The site on serine acetyltransferase from Eubacteriales sets a mixed chemical problem. Small nonpolar side chains and two tyrosines offer greasy and aromatic surface, glycine-rich loops expose backbone but little side chain, and a lysine and an arginine bring positive charge to one edge. A binder has to satisfy all three at once. The starting binder was an antibody Fv, with heavy (VH) and light (VL) domains numbered sequentially along each chain. Nothing here was tested at the bench: the structures and every effect on binding are a model's predictions.

Target, serine acetyltransferase: MQSSKTWKYTDKSGGGLTIYHGHGTVVNLYKAGKNLSVYQGVTIGNKGNGSRSEITPTIGDNVSICANATVIGGIKIGNNVVIGAGSVVTKDVPDNCVAYGNPAVLKKR

Starting Fv: VH: EVQLVESGGGLVQPKGSLKLSCATSGFTFSDYYMHWVRQAPGKDLEWVARINSKASGSATYYAASVKDRITISRDDSQSMLYLEMNSLRSEDTAMYYCVRDGSGSFSGYFEFWGQGTTLTVSS VL: EIQMTQTTSSLSASLGDRVTISCRASQDIFYFLNWYQQQPDGAVKLLIYYADDLASGVPSRFSGSGSGTDYSLTITNLEQEDIATYFCQQGGVTGYTFGGGTKLEIK

The predicted pose of the binder on its target:
């Protein structure tokens, strides 16, 4: 839907983050790689107590987080991953996977 | 065993109002996101509205073409889905389908469809 | 909005044939492509979800394939009950959009 790059106010960076925003998206991540695409209504956020690295997602390269998806906790999202619309991801996602559903299930790309 | 039965369609004058109903059975209604999808005569299927499950706060979402004129709602105690339509226009003439989102989660596909009920807005 | 295009609006085939129906998305939809069958009386049912997963109760002569922007539905050993209109749809990225449909008719 929205494909244009939007301005991002990041609270974290290590690696060439690119973010596309729509209405209602909240991004609180520890670290992200290159070519992160985030659609509208997405929640990326922390879960629990601890340091930011322990409670906030780390995301790799070439990841798309589709509309209204939720990615929470100190989990690791690998490279070349797609999080399908409306999915709830609370566990690590390996490289080259599509995650969908609540709870999210994985399909190799 | 999953059944979705729409009712409440009919002939309505322009600017009129109508409330469609969908009686559901064969599944735990409150666990599912529900949708309305319509098809005008000779046209493509068009998504109209979604209401999330009870656990997801029954949040509602609408296609831009119908926003502010249509209200989707649910009664989880009676396993009923509703679509209230106001300020009806000729372009609202269509077959309206009650639709259940995919099983076990928010999915992005439409797993079960009712037989549909026809709304005709006289020209 | 993601556009879904089925360039073939009508397709003629004989019973027993193998037919393939194509669908193209305006952007990568990451296998989130679903297929539906609409009978002449208007009844609709899900056939394939997420590109290649067969819905419950659907005969194995239906299959789906594709990736990126290009997807296909294949029906083998065509039967009378398969005479219908077939729609593709996406809802896994943003929004919910349908293709224009492909009507399958008997030669």
């Amino acid at each position: 839907m929205q494909s244009s790059k939007t301005w991002k106010y990041t609270d974290k960076s290590g690696g060439g983050l690119t973010i596309y925003h729509g209405h209602g998206t909240v991004v609180n991540l520890y670290k992200a790689g290159k070519n992160l695409s985030v659609y509208q209504g997405v929640t990326i956020g922390n879960k629990g107590n601890g340091s930011r690295s322990e409670i906030t997602p780390t995301i790799g390269d070439n990841v798309s987080i589709c509309a209204n998806a939720t990615v929470i906790g100190g989990i690791k999202i690998g490279n070349n991953v797609v999080i399908g619309a409306g999915s709830v991801v609370t566990k690590d996602v390996p490289d080259n996977c599509v995650a969908y559903g609540n709870p999210a299930v994985l399909k190799k790309r | 065993e999953v059944q979705l039965v729409e009712s409440g369609g009919g002939l309505v004058q322009p600017k009129g109002s109508l409330k469609l109903s969908c009686a559901t059975s064969g599944f735990t209604f409150s666990d599912y996101y529900m949708h309305w999808v319509r098809q005008a005569p000779g046209k493509d299927l068009e998504w109209v509205a979604r209401i999330n499950s009870k656990a997801s706060g029954s949040a509602t979402y609408y296609a831009a073409s119908v926003k502010d004129r249509i209200t989707i709602s649910r009664d989880d105690s009676q396993s009923m889905l509703y679509l209230e339509m106001n300020s009806l226009r000729s372009e609202d003439t269509a077959m309206y389908y009650c639709v259940r989102d995919g099983s076990g989660s928010f999915s992005g596909y439409f797993e079960f469809w009712g037989q549909g009920t026809t709304l005709t807005v006289s020209s | 909005e993601i556009q879904m295009t089925q360039t073939t609006s009508s397709l003629s085939a004989s019973l027993g044939d193998r037919v393939t129906i194509s669908c193209r998305a305006s952007q990568d939809i990451f296998y989130f492509l679903n297929w539906y069958q609409q009978q002449p009386d208007g009844a609709v049912k899900l056939l394939i979800y997420y590109a290649d997963d067969l819905a419950s109760g659907v005969p194995s002569r239906f299959s789906g394939s594709g990736s990126g922007t290009d997807y296909s539905l294949t029906i083998t050993n065509l039967e009378q009950e398969d005479i219908a209109t077939y729609f593709c749809q996406q809802g896994g990225v943003t929004g919910y959009t349908f293709g224009g449909g492909t009507k399958l008719e008997i030669k």

In the starting model, VL did most of the work. F30 and F32 in CDR-L1 covered the nonpolar surface around target V82 and V98, D52 and D53 in CDR-L2 formed salt bridges with target K107, and CDR-L3 lay along target Y39, Q40, C66, A67 and A85. VH contributed mainly F106 in CDR-H3, against target A85 and G86. Each step below was compared with the current lead, at first this starting Fv.

## Step 1: VL T94N

The change replaced T94 in CDR-L3, which rested against target Y39 and hydrogen-bonded to target Q40. When T94N was introduced into the current lead, predicted binding was greatly weakened, and the lead stayed as it was. The model gave no trustworthy placement for N94, so its contacts cannot be read. Asparagine is also polar, so lost polarity does not explain the result; its larger size may have mattered.

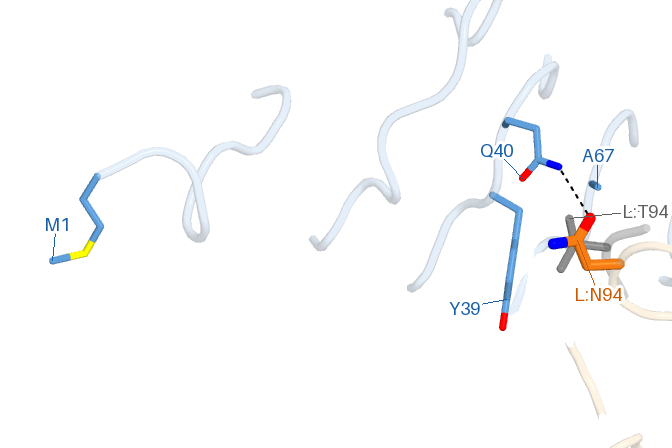
Close-up of VL T94N, with the old side chain in gray, the new one in orange and target residues including Y39 and Q40 in blue. Here and below, any dashes link polar atoms that lie close in one sampled model; the text counts only contacts that most of the models share.

## Step 2: VL F32D

F32, in CDR-L1, sat against target G84, V98 and Y100. The change put an acid in its place. Introduced into this binder, F32D was predicted to be a large setback for binding, and it was not kept. No reliable pose emerged. The likely reason is that a charged side chain is poorly suited to a nonpolar, aromatic surface.

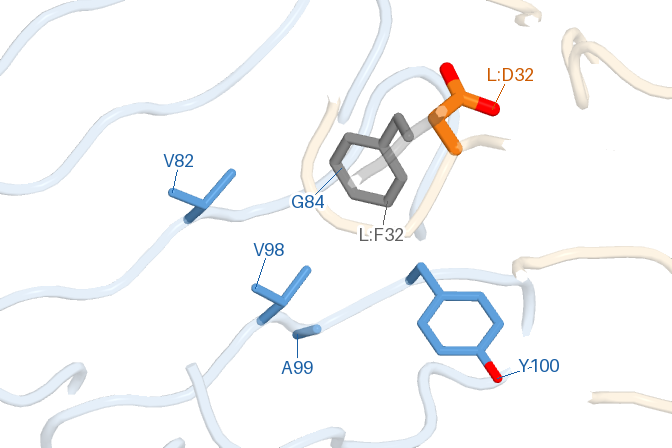
Close-up of VL F32D beside target V82, G84, V98, A99 and Y100.

## Step 3: VL G92L

G92, in CDR-L3, has no side chain and met the target through a backbone-to-backbone hydrogen bond with A85. The change added a branched nonpolar side chain. Adding G92L to the binder should make binding much weaker, according to the model, and the lead was unchanged. The variant's position could not be settled; the added bulk probably did not fit where backbone met backbone.

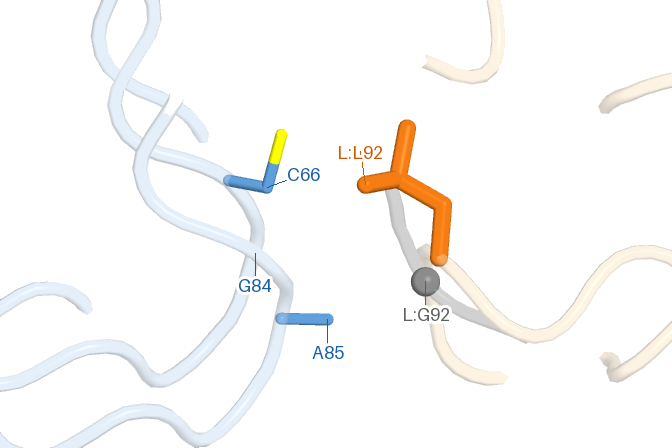
Close-up of VL G92L, laid onto the earlier design's pose, near target C66, G84 and A85.

## Step 4: VL T94W

Here T94, still touching target Y39 and hydrogen-bonded to Q40, was exchanged for a large aromatic residue. Predicted affinity after T94W stood far below that of the current lead, which was retained. Again the model could not place the new residue with confidence. Tryptophan is much larger than threonine, and its size is the likeliest obstacle.

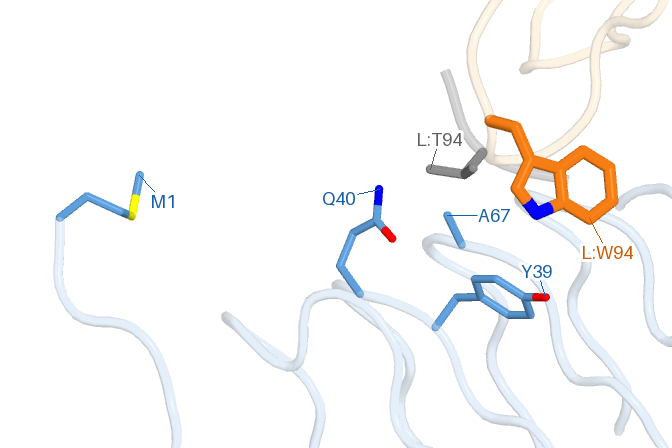
Close-up of VL T94W with target M1, Y39, Q40 and A67.

## Step 5: VL G92W

The G92 position, with its backbone hydrogen bond to target A85, was tried with tryptophan. The target was predicted to associate far less readily with the G92W variant than with the current lead, so the change was dropped. No dependable contacts could be assigned. As with leucine, bulk at this close backbone contact is the probable problem.

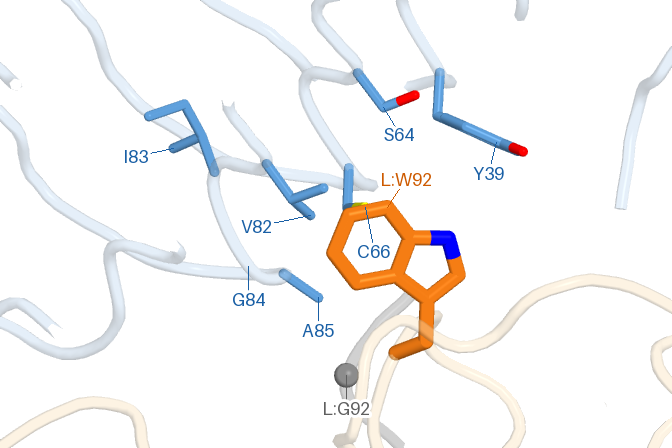
Close-up of VL G92W, laid onto the earlier design's pose, near target residues including C66, I83, G84 and A85.

## Step 6: VH G104S, VL Y31F and VL Y50H

Three changes were made together. VH G104, in CDR-H3, had no lasting contact with the target. VL Y31, in CDR-L1, lay against target R109. VL Y50, in CDR-L2, covered target Y100 and made a hydrogen bond to K107 through its own backbone. When the three were introduced into the current lead, predicted binding improved, and the combination became the new lead.

F31 kept the contact with R109, H50 kept Y100 while its backbone hydrogen bond moved to R109, and S104 still made no lasting contact. VL D52 now bridged to R109 as well as K107. The model does not show which change brought the gain.

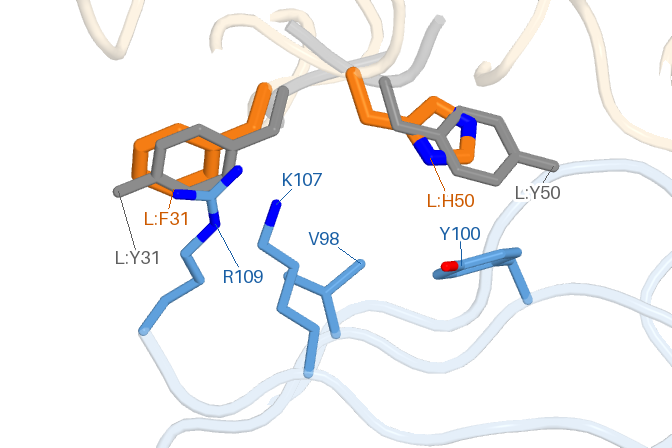
Close-up of VL Y31F and Y50H with target V98, Y100, K107 and R109.

## Step 7: VL F32Y

This change added only a hydroxyl group to F32, which rested on target G84, V98 and Y100. Introduced into this binder, F32Y was predicted to be a large setback for binding, and the lead stood. The tyrosine had no reliable placement. Since the ring was retained, the added polar group, with no evident partner, is the likely cause.

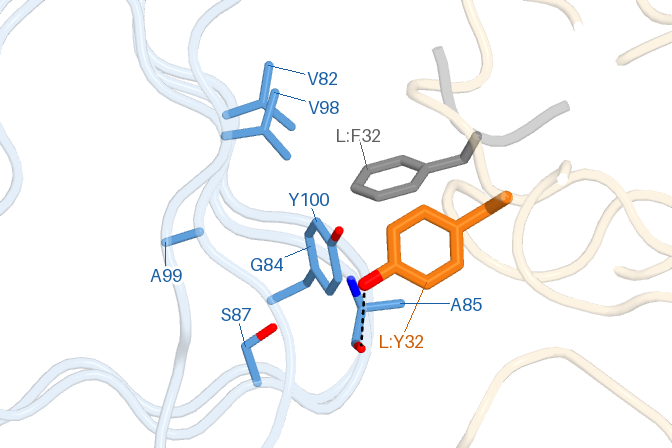
Close-up of VL F32Y beside target residues including V82, G84, V98 and Y100.

## Step 8: VL F30Y, D52F and V93Y

F30 covered target S64, C66 and V82; D52 formed salt bridges with K107 and R109; V93, in CDR-L3, touched Y39 and C66 and shared a backbone-to-backbone hydrogen bond with A67. All three became aromatic. Adding F30Y, D52F and V93Y should make binding much weaker, by the model's estimate, and none was carried forward. None of the new residues could be placed reliably. D52F removed a negative charge facing two basic residues, but the separate effects cannot be untangled.

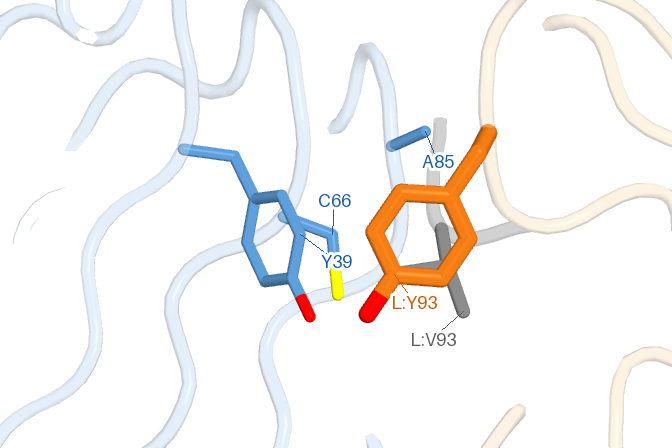
Close-up of VL V93Y, laid onto the earlier design's pose, with target Y39, C66 and A85.

## Step 9: VL F30T, D52Q and V93W

The same three positions, with the same contacts in the lead, received a small polar residue, an uncharged amide and a large aromatic. Predicted affinity after F30T, D52Q and V93W stood far below that of the current lead, which was kept. The model again offered no trustworthy pose. Loss of the acid's charge could have contributed, though no single change can be blamed.

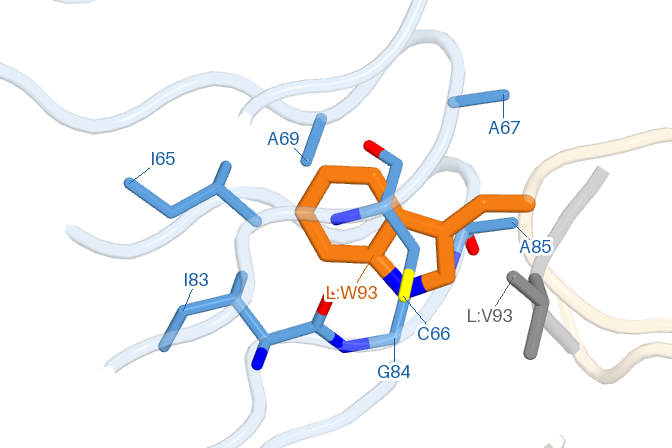
Close-up of VL V93W, laid onto the earlier design's pose, with target residues including C66, A67, G84 and A85.

## Step 10: VL F30L

F30, lying over target S64, C66 and V82, was changed alone, to a residue that is nonpolar but not aromatic. The target was predicted to associate far less readily with the F30L variant than with the current lead, and the change was rejected. This time contacts could be read: L30 reached only V82, while neighboring VL F32 gained V82 and lost Y100. Leucine's lack of an aromatic ring probably left this surface less well covered.

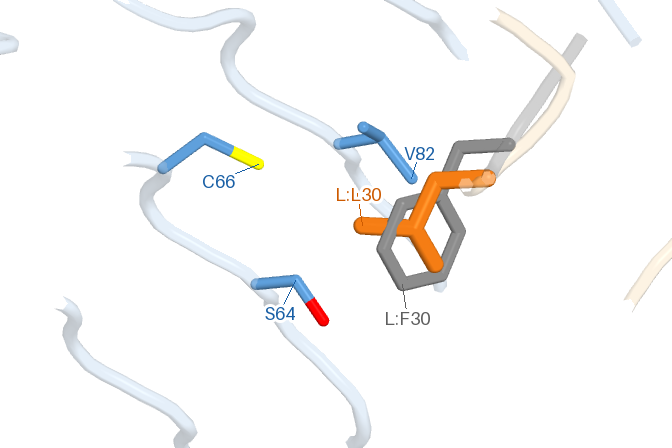
Close-up of VL F30L with target S64, C66 and V82.

## Step 11: VL V93M

V93, which contacted target Y39 and C66 and hydrogen-bonded backbone to backbone with A67, was replaced by a longer nonpolar residue. When V93M was introduced into the current lead, predicted binding was greatly weakened, and the lead remained. No confident placement was found for M93. Both residues are nonpolar, so methionine's extra length is the more likely difficulty.

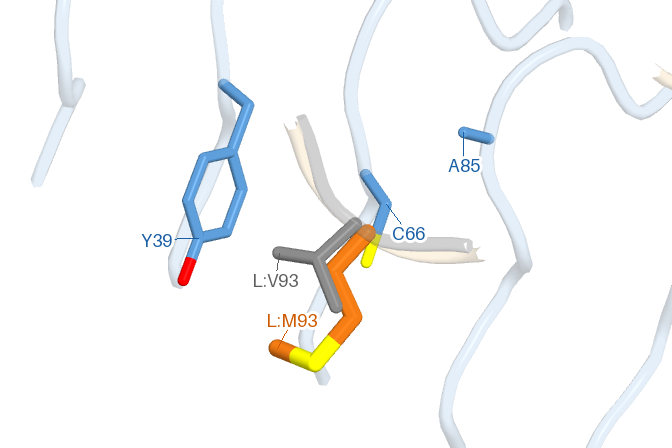
Close-up of VL V93M with target Y39, C66 and A85.

## Step 12: VL F32W, D53E and T94L

F32 touched target G84, V98 and Y100; D53 formed a salt bridge with K107; T94 met Y39 and hydrogen-bonded to Q40. The changes brought a larger aromatic, a longer acid and a nonpolar side chain. Introduced together, F32W, D53E and T94L were predicted to be a large setback for binding, and the lead was unchanged. None could be placed reliably. T94L removed a hydroxyl that had a polar partner, but its share of the loss is unknown.

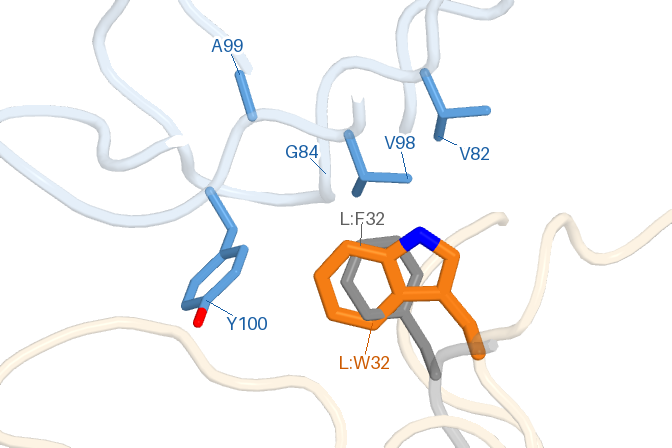
Close-up of VL F32W beside target V82, G84, V98, A99 and Y100.

## Step 13: VL Q27W

Q27, in CDR-L1, hydrogen-bonded to target Y39. The change introduced a large aromatic. Adding Q27W to the binder should make binding no different, the model indicated, and the lead was left in place. W27 still hydrogen-bonded to Y39, while VL T94 lost its contact with that tyrosine. The retained hydrogen bond may explain why so large a substitution mattered so little.

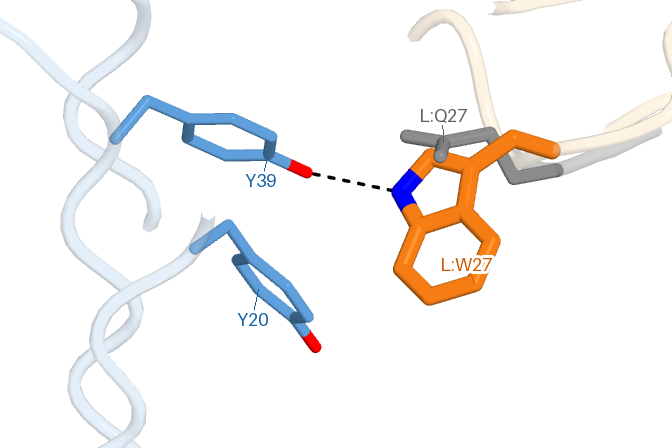
Close-up of VL Q27W with target Y20 and Y39.

## Step 14: VL F30V, F31W and F32Y

Three adjacent CDR-L1 residues changed at once. F30 lay over target S64, C66 and V82; F31 touched R109; F32 contacted G84, V98 and Y100. Predicted affinity after F30V, F31W and F32Y stood far below that of the current lead, so all three were set aside. No reliable pose was available. F32Y had given a similarly large predicted loss alone, which may account for much of this one, but F30V and F31W were not isolated here.

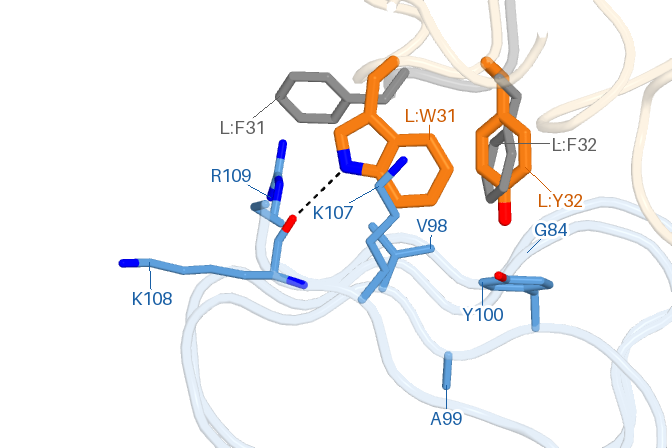
Close-up of VL F31W and F32Y with target residues including V98, Y100, K107 and R109.

## Step 15: VL F31D

F31, resting on target R109, was exchanged for an acid, which could in principle attract that arginine. The target was predicted to associate less readily with the F31D variant than with the current lead, a plain loss, and the change was not adopted. D31 made no lasting contact with the target. Aspartate is smaller and lacks a ring, which probably cost more than its charge returned.

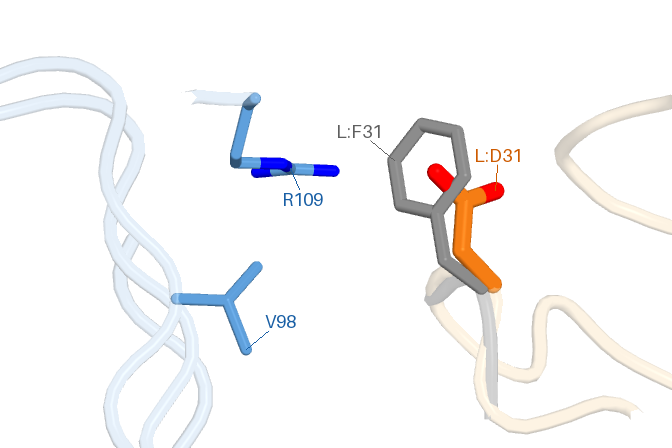
Close-up of VL F31D with target V98 and R109.

## Step 16: VL F31W

The same F31, with its contact to target R109, was given a larger aromatic side chain. When F31W was introduced into the current lead, predicted binding improved, and the variant became the new lead. W31 kept R109 and also reached V98. The larger aromatic surface is the likely reason.

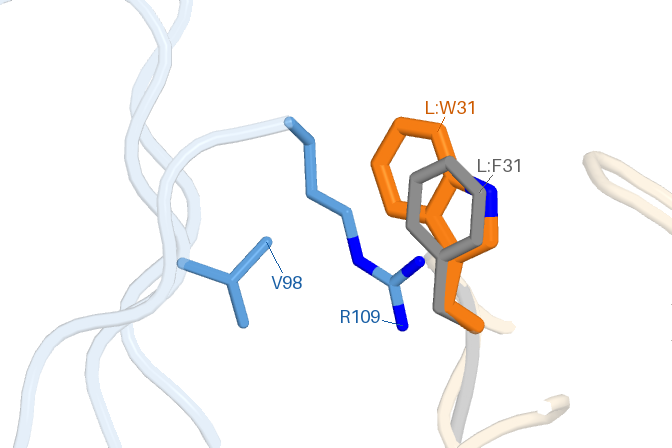
Close-up of VL F31W with target V98 and R109.

## Step 17: VH F106P

F106, in CDR-H3, lay against target A85 and G86. The change replaced its aromatic ring with a compact, rigid residue. Introduced into this binder, F106P was predicted to be an improvement for binding, and it was carried forward as the new lead. P106 touched G86 and G101 and shared a backbone-to-backbone hydrogen bond with G101. VH S104 now met Y100 and V105, and VH S105 formed a backbone-to-backbone hydrogen bond with N102. The smaller residue may have let the loop come closer.

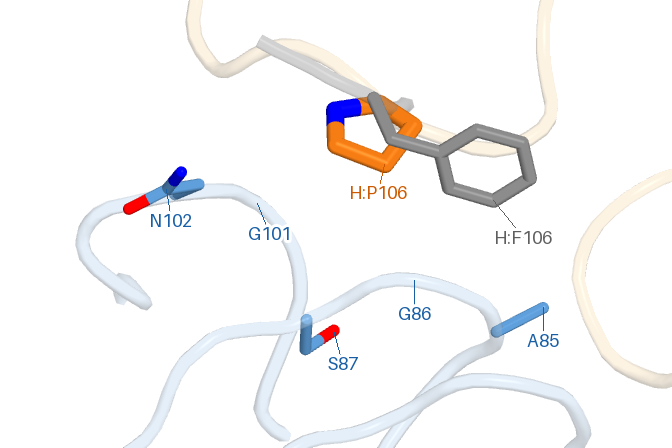
Close-up of VH F106P with target A85, G86, S87, G101 and N102.

## Step 18: VH S104R

S104, now in contact with target Y100 and V105, was replaced by a long, positively charged residue. Adding S104R to the binder should make binding no different, according to the model, and the lead was kept. R104 touched G101 and V105, and its side chain hydrogen-bonded to the backbone of P103, but contact with Y100 was gone. The gains and the loss may roughly have cancelled.

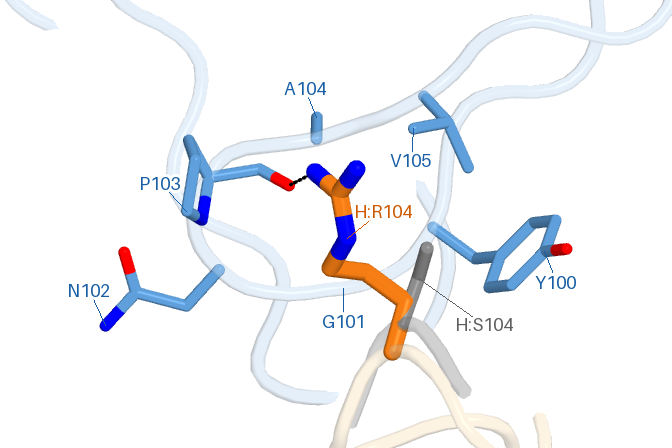
Close-up of VH S104R with target residues including Y100, G101, P103 and V105.

## The final design

The lead after step 17 was the overall best. It carried VH G104S and F106P with VL Y31W and Y50H, and was predicted to bind far better than the starting Fv.

Final Fv: VH: EVQLVESGGGLVQPKGSLKLSCATSGFTFSDYYMHWVRQAPGKDLEWVARINSKASGSATYYAASVKDRITISRDDSQSMLYLEMNSLRSEDTAMYYCVRDGSSSPSGYFEFWGQGTTLTVSS VL: EIQMTQTTSSLSASLGDRVTISCRASQDIFWFLNWYQQQPDGAVKLLIYHADDLASGVPSRFSGSGSGTDYSLTITNLEQEDIATYFCQQGGVTGYTFGGGTKLEIK

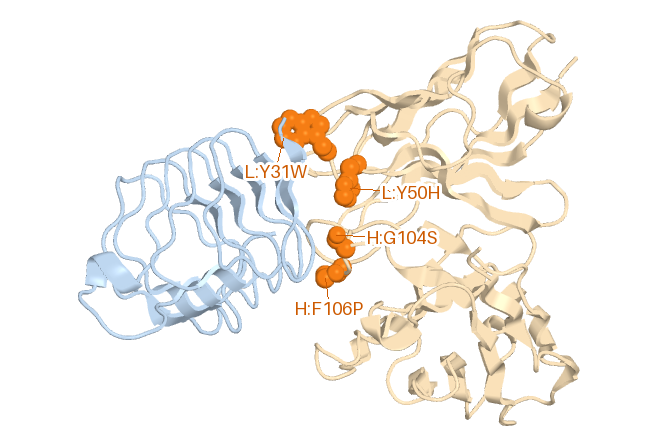
The whole final complex, with the target in pale blue, the binder in pale orange and the side chains that differ from the start as orange spheres.

## What this target wants from a binder

The predictions favor a VL-centered interface with an aromatic core. F32 should stay phenylalanine against target G84, V98 and Y100: both an acid and a mere added hydroxyl were predicted to be very costly. F30 also appears to need its aromatic ring, since leucine alone gave a large predicted loss; the other replacements there were tested only in company. At position 31, a broad aromatic is favored beside target V98 and R109, with tryptophan ahead of phenylalanine and aspartate behind both.

CDR-L3 calls for restraint. G92 should remain without a side chain where it meets A85, V93 should remain compact, and T94 is best left as threonine near Q40. Position 27 is more tolerant, provided the hydrogen bond to Y39 survives.

Acids at VL 52 and 53 suit target K107 and R109, but their replacements were never tested alone, so this rests on charge and on the contacts. Histidine at VL 50 and serine at VH 104 arrived together with a third change, so their separate value is unproven, although arginine at VH 104 was predicted to do equally well. In CDR-H3, proline at 106 is favored over phenylalanine, alongside backbone hydrogen bonds to the loop at G101 and N102. What the predictions advise against most clearly is polarity at VL 32 and added bulk at VL 92, 93 and 94.